Antibody Fv design against a bacterial glycogen-binding domain

This site poses a mixed chemical problem: tryptophans and other nonpolar groups lie among charged side chains and backbone atoms that need polar partners. The target is a bacterial protein annotated as containing an AMP-activated protein kinase glycogen-binding domain. All structures here are predicted, and every outcome is computed from their interfaces rather than measured.

Target sequence: MATHNAGKKKVVFSCKANPGDEVFIAGSFNDWEPAAIPLVDEKGDGNFQKTLFLPKGRHEYKFVINGVWSLDTSCPEWTSNGMGSLNSVIDVQ

Starting Fv: VH: EVKLQESGGGLVQPGGSLKLSCATSGFTFDEHAMYWVRQTPEKRLEWVAYISNDGGYTYYPDTVKGRFTISRDNAKNTLYLQMSRLKSEDTAMYYCARVLQYFFLGYWGQGTTVTVSS VL: DIVLTQSPSSLSASLGDTITITCHASQNVEQLLSWYQQKPGNIPKLLIYKTSTLQTGVPSRFSGSGSGTGFTLTISSLQPEDIATYYCQQGFSLSVTFGGGTKLEIK

Folding the sequences together gives this model.
């Protein structure tokens, strides 16, 4: 309980990339800090994962793959982040 | 108040080495990625190194890869740039910079001048 | 590398004028573009990030717009303290790149 807040939910993020890639996630939940939350490819097969505990509600996010911002194409929902791009959205129930 | 202060610049001959330091205060250092960016005598701005929050990931442009090494000591709130095999093209004002969001450089140090000449 | 081309390279304007500076990216950088002000003898200072968001303390006479490959910095009601060189920067890749700068003088 020490670092885990009540009302947060477990969310597993997955990103398909190449084995050996460097993958991070960033979003509204960490003020878009690009290199704080790495994903791990435990099997070496290009399936990168990270579990976060997020408050209920809507969160916008992207992956950072080899230093380039990328949309989560496996996410069923997107929102415009202004002109010219989309952020992935997850609504934590 | 966010503060960044570089030191360690100076005059050095081609092929020489220097180690730059950037002392930081006013923010939680280990929560932010950091850059070294230089400004040439022609006033061009170019990145020369990037380091992740915990120091586990470092990146360099090809122009300095293999010659420059970025590192950080999060216990001392200090960023470093080890430069070796310096060339005249490395002559510049060197800034440390803290990432804001994405890859934007929200806060810049005062700079330290490196001059590489014979 | 993502090349940023600023235009004009220099300009001279009168107090109270509105001016625009453009930045063209060689590829789509979405909205991930920032602007910096460097006054003579000083360090660069972030003015605008994510195309249009003003950094704390920046006067509202500064504004930014654009997306993709084309971006504009607008300075309205020019003041004497606006004498500076202005740089755009893309934050789309960690291999950040800067425009060549636009030197603003006030006549």
């Amino acid at each position: 309980m020490a670092t885990h807040n009540a009302g947060k939910k477990k969310v597993v993020f997955s990103c398909k990339a190449n084995p050996g890639d460097e993958v991070f996630i960033a979003g509204s939940f960490n003020d878009w800090e690009p290199a704080a939350i790495p994903l791990v490819d435990e099997k070496g097969d290009g399936n990168f994962q990270k579990t976060l505990f997020l408050p209920k509600g809507r969160h916008e996010y992207k992956f950072v793959i080899n230093g380039v911002w990328s949309l989560d194409t496996s996410c069923p929902e997107w929102t415009s982040n202004g002109m010219g791009s989309l952020n992935s959205v997850i609504d934590v129930q | 108040e966010v503060k960044l202060q570089e030191s360690g610049g100076g005059l050095v001959q081609p092929g020489g080495s220097l180690k730059l330091s950037c002392a930081t205060s006013g923010f939680t250092f280990d929560e932010h990625a950091m850059y070294w960016v230089r400004q040439t005598p022609e006033k061009r701005l170019e990145w020369v190194a990037y380091i992740s929050n915990d120091g586990g990931y470092t990146y360099y442009p090809d122009t300095v890869k293999g010659r420059f090494t970025i590192s950080r000591d999060n216990a001392k709130n200090t960023l470093y740039l080890q430069m070796s095999r310096l060339k005249s093209e490395d002559t510049a004002m060197y800034y440390c910079a803290r990432v804001l969001q994405y890859f934007f450089l929200g806060y810049w140090g005062q700079g330290t001048t490196v001059t590489v000449s014979s | 590398d993502i090349v940023l081309t600023q235009s004009p390279s220099s300009l001279s304007a009168s107090l109270g004028d509105t001016i625009t500076i453009t930045c063209h990216a060689s590829q789509n950088v979405e909205q991930l573009l920032s602007w910096y002000q460097q006054k003579p003898g000083n360090i660069p200072k972030l003015l605008i990030y994510k195309t249009s968001t003003l950094q704390t303390g920046v006067p509202s006479r500064f504004s930014g717009s654009g997306s993709g490959t084309g971006f504009t910095l607008t300075i309205s009601s020019l003041q004497p303290e606006d004498i500076a060189t202005y740089y755009c920067q893309q934050g789309f890749s960690l291999s950040v790149t800067f425009g060549g700068g636009t030197k603003l003088e006030i006549k």

Numbering is sequential along each chain. Binder residues are labelled heavy or light, and all others belong to the target. Each round is compared with the parent sequence, the best design up to that point.

The first round mutates heavy Tyr102 to Thr in CDR-H3, and the design ranks far worse. The tyrosine rests against Trp32 and Trp69 and forms a backbone hydrogen bond with Trp32. With threonine, no reliable binding pose emerges, perhaps because the short side chain cannot span both tryptophans.

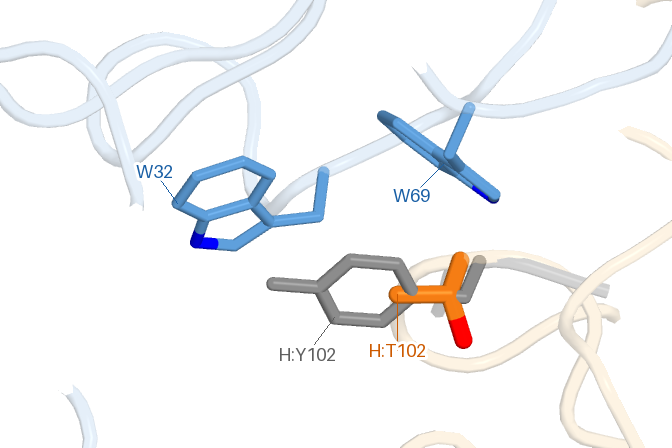
Heavy Tyr102 to Thr near Trp32 and Trp69, with the old side chain gray, the new one orange and target residues blue. Throughout, dashed lines are the polar contacts of just the one model drawn; only those that persist from model to model count as bonds in the text.

Heavy Glu31 to Lys and heavy Ala33 to Gly, paired in CDR-H1, rank far better. Heavy position 31 only grazes Glu33 before and after, heavy position 33 keeps its backbone hydrogen bond to Glu33, and heavy Phe103 loses contact with Gly67. These contacts do not explain the gain. Lysine may ease charge repulsion and glycine may relieve crowding, but their effects cannot be separated. Both enter the parent sequence.

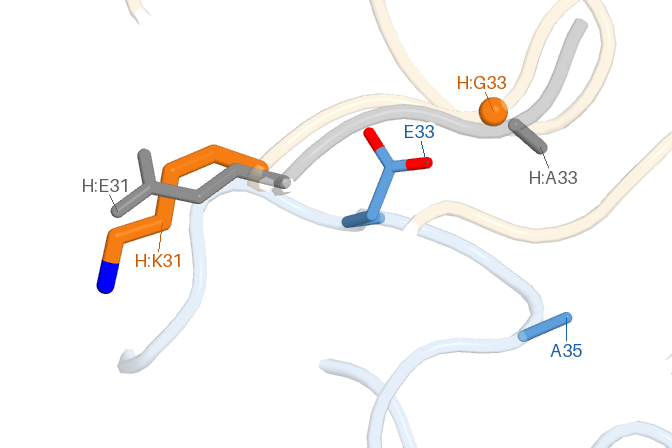
Heavy Glu31 to Lys and heavy Ala33 to Gly, with Glu33 and Ala35.

Mutating heavy Tyr102 to Val is computed to be strongly unfavorable. Valine retains the backbone bond to Trp32 and the contact with Trp69, and heavy Phe103 regains Gly67, but packing against Trp32 disappears. A small nonpolar group appears to be a poor substitute for the ring.

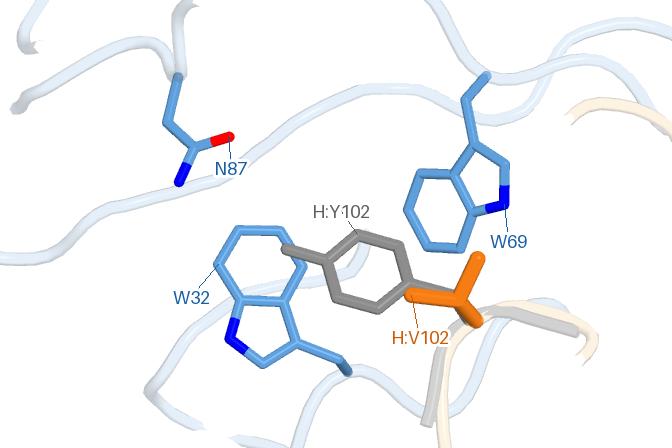
Heavy Tyr102 to Val, with Trp32, Trp69 and Asn87.

With heavy Gln101 to Glu in CDR-H3, the design ranks worse. Both side chains lie against Trp32, while light Gln31 gains a hydrogen bond to Ser85 and heavy Phe103 again reaches Gly67. Since glutamate and glutamine have nearly the same shape, the likely cost is a negative charge near Asp31.

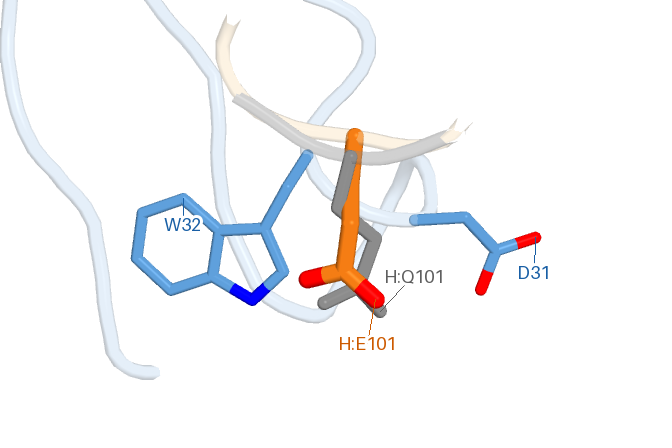
Heavy Gln101 to Glu, with Asp31 and Trp32.

Heavy Asn53 to Leu and heavy Tyr59 to His, both in CDR-H2, leave the ranking essentially unchanged. Leucine sits against Ala36 as asparagine does, and the contact between heavy Phe103 and Gly67 returns. Histidine gives up the tyrosine's hydrogen bond and packing with Glu22. That interaction may be dispensable, or the leucine may offset its loss. The parent sequence is retained.

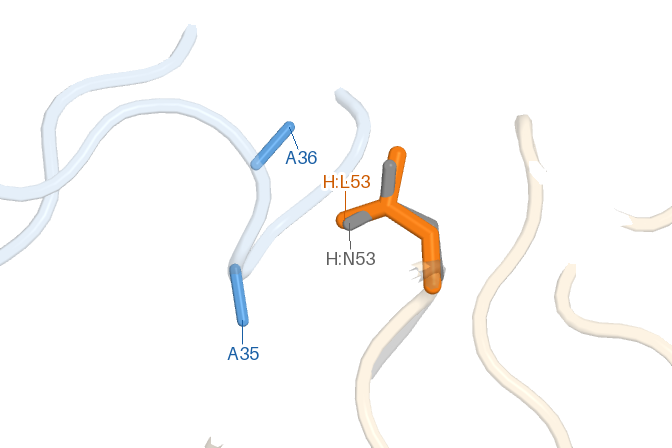
Heavy Asn53 to Leu, with Ala35 and Ala36.

The design ranks far worse when heavy Tyr50 is mutated to Ile. This CDR-H2 tyrosine covers Ala35, whereas the isoleucine variant has no dependable pose. A broad, flat ring may fit this loop in a way that a branched aliphatic group cannot.

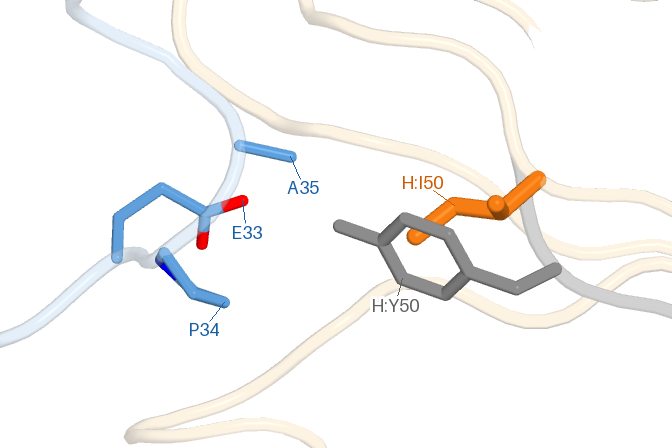
Heavy Tyr50 to Ile, with Glu33, Pro34 and Ala35.

Heavy Tyr102 to Thr, now applied to the current parent sequence, is computed to be highly unfavorable. This time a pose is obtained, with threonine touching Trp69, but both the packing and the backbone bond with Trp32 are gone. Together with the valine result, this suggests that the position needs enough surface to engage both tryptophans.

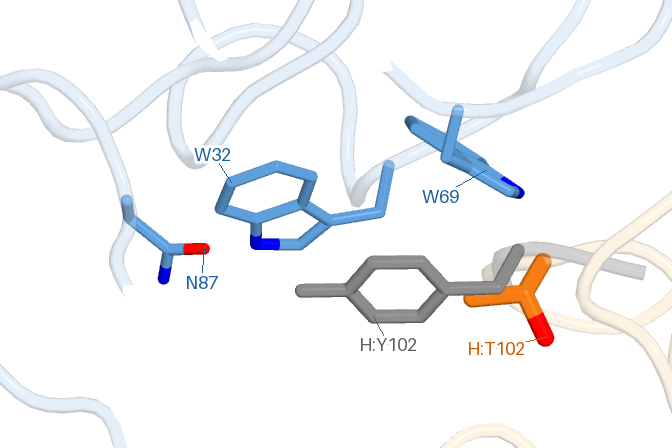
Heavy Tyr102 to Thr, with Trp32, Trp69 and Asn87.

A round combining heavy Lys31 to Tyr with light Glu30 to Gln ranks far worse. Heavy position 31 stays at the fringe of Glu33. In CDR-L1, the glutamate's salt bridge with Lys62 becomes a neutral hydrogen bond and its packing on Ser85 is lost, although heavy Phe103 recovers Gly67. Each mutation removes a charge complementary to the nearby target residue, so either or both could be responsible.

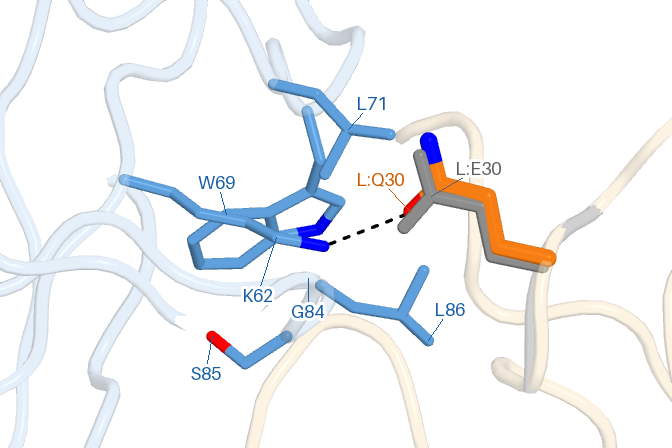
Light Glu30 to Gln, with Lys62, Trp69 and Ser85.

Light Gln31 to Gly, in CDR-L1, is computed to be favorable. Glutamine packs against Met83, which glycine hardly reaches. However, light Leu32 and light Lys50 now meet Met83, and light Phe92 adds packing on Trp69. Removing the side chain seems to let its neighbours settle closer to the target. The mutation joins the parent sequence.

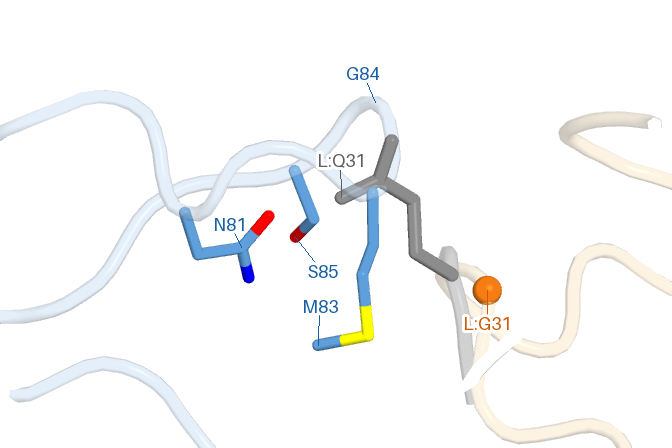
Light Gln31 to Gly, with Met83, Gly84 and Ser85.

Mutation of light Leu94 to Tyr in CDR-L3 ranks worse. Tyrosine preserves the leucine's packing and backbone hydrogen bond with Gly67 and also reaches Asn66. The contacts offer no clear reason for the decline, and added contact alone does not ensure a better ranking.

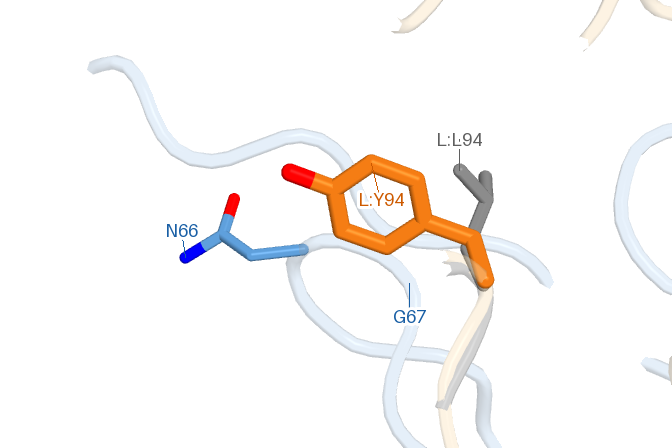
Light Leu94 to Tyr, with Asn66 and Gly67.

Together, heavy Phe103 to Val and light Gly91 to Met are computed to be very unfavorable. The CDR-H3 phenylalanine fits against Pro34, Val64, Gly67 and Trp69, while valine makes no lasting contact. Light position 91, in CDR-L3, only brushes Trp69 in either form. The pose shifts: heavy Tyr102 trades its backbone bond with Trp32 for a hydrogen bond to Asn87, light Leu94 meets Pro34, and heavy Asn53 and heavy Val99 lose their packing. Loss of the ring is a plausible cause, but the methionine's bulk may contribute.

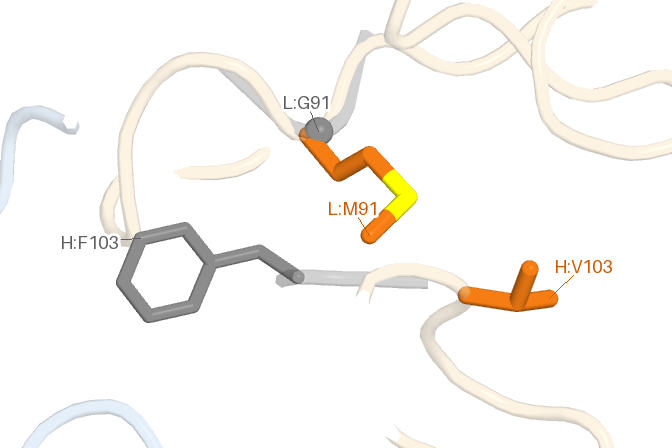
Heavy Phe103 to Val and light Gly91 to Met, with the old binder laid onto the new pose and no target residue close enough to be drawn.

Pairing heavy Tyr50 to Thr with heavy Tyr102 to Phe gives a design that ranks far worse. Phenylalanine keeps the tyrosine's interactions with Trp32 and Trp69, but threonine no longer holds Ala35. Heavy Val99 leaves Pro34, and new heavy-chain contacts form with Phe24, Glu33 and Ala35. The earlier isoleucine result points toward heavy position 50, though a cost from removing the heavy Tyr102 hydroxyl cannot be excluded.

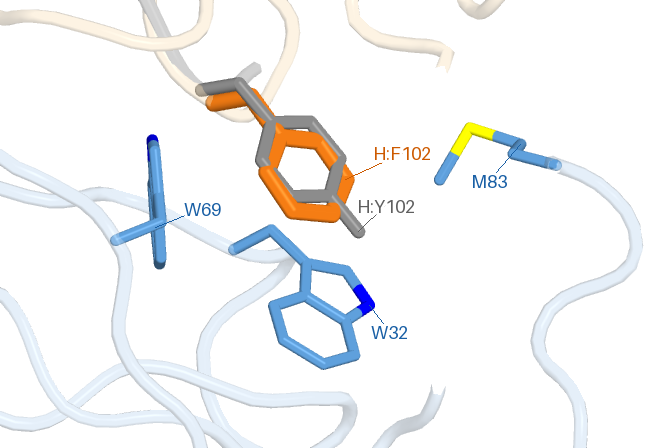
Heavy Tyr102 to Phe, with Trp32, Trp69 and Met83.

Heavy Gly33 to Val with light Leu94 to Phe ranks much worse. Valine keeps the backbone bond to Glu33 and adds packing on Pro34 and Ala35, while phenylalanine meets Gly67 as leucine does. Elsewhere, heavy Tyr50 loses Ala35 and light Phe92 loses its backbone bond with Trp69. Valine may displace heavy Tyr50, but an aromatic ring at light position 94 has already ranked worse alone, so both may matter.

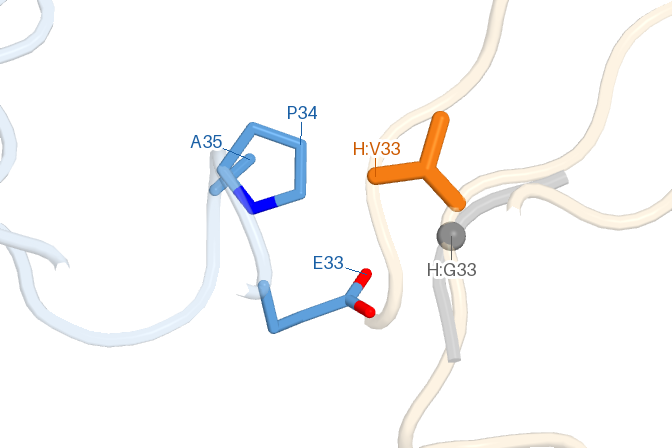
Heavy Gly33 to Val, with Glu33, Pro34 and Ala35.

The combination of heavy Tyr59 to His and heavy Phe103 to Gln is computed to be strongly unfavorable. Histidine again lets go of Glu22, and glutamine only skims Pro34 and Trp69. Heavy Tyr50, Asn53 and Val99 lose their packing, despite new contacts from heavy Tyr57 and heavy Tyr102. Because the histidine was tolerated in an earlier pair, placing a polar group on this nonpolar patch is the likelier cause.

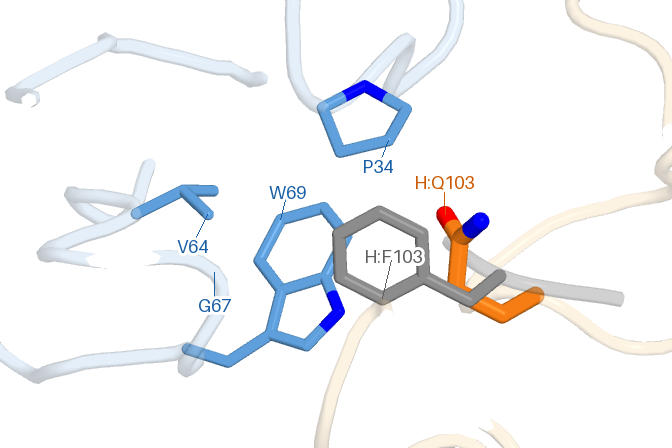
Heavy Phe103 to Gln, with Pro34, Val64, Gly67 and Trp69.

Introducing heavy Ser52 to Trp in CDR-H2 along with light Gly31 to Met ranks far worse. The original small residues lie just within reach of Ala35 and Met83, respectively, and the variant yields no trustworthy pose. Crowding at either site is possible, but there are no reliable contacts to confirm it.

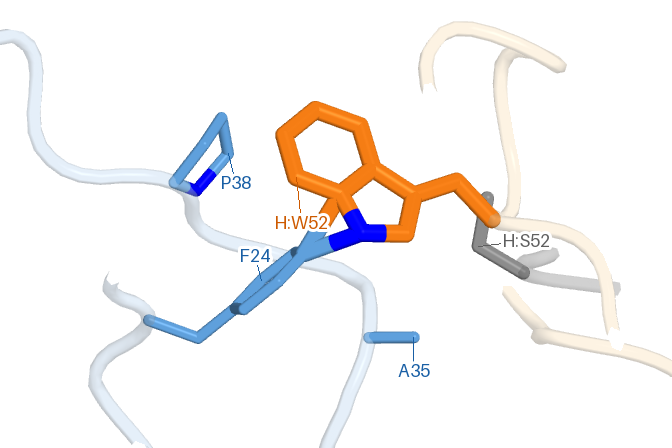
Heavy Ser52 to Trp, with Phe24, Ala35 and Pro38.

The best design overall carries heavy Glu31 to Lys, heavy Ala33 to Gly and light Gln31 to Gly. It ranks far better than the starting Fv, and its interface is predicted with confidence.

Final Fv: VH: EVKLQESGGGLVQPGGSLKLSCATSGFTFDKHGMYWVRQTPEKRLEWVAYISNDGGYTYYPDTVKGRFTISRDNAKNTLYLQMSRLKSEDTAMYYCARVLQYFFLGYWGQGTTVTVSS VL: DIVLTQSPSSLSASLGDTITITCHASQNVEGLLSWYQQKPGNIPKLLIYKTSTLQTGVPSRFSGSGSGTGFTLTISSLQPEDIATYYCQQGFSLSVTFGGGTKLEIK

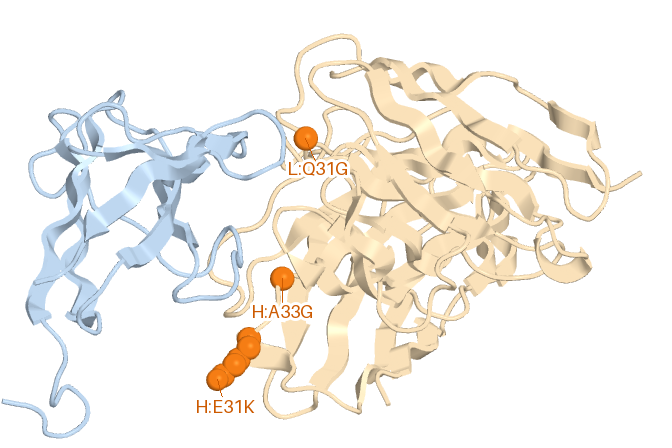
The final complex, with the target pale blue, the binder pale orange and side chains that differ from the start shown as orange spheres.

For this target, the predictions favor an aromatic core: heavy Tyr102 across Trp32 and Trp69, heavy Tyr50 over Ala35, and, on evidence from paired mutations, heavy Phe103 against the patch around Pro34 and Val64. Backbone hydrogen bonds to Trp32, Glu33, Gly67 and Trp69 accompany this core. Around it, they favor glycine at light position 31, neutral glutamine at heavy position 101, and leucine over tyrosine at light position 94. With less certainty, they also favor glycine at heavy position 33, lysine at heavy position 31 and an acidic light position 30 facing Lys62, while heavy positions 53 and 59 appear more tolerant. The changes to avoid, according to these predictions, are smaller nonaromatic replacements for the core rings, negative charge near Asp31 and, probably, added bulk where small residues allow a close approach.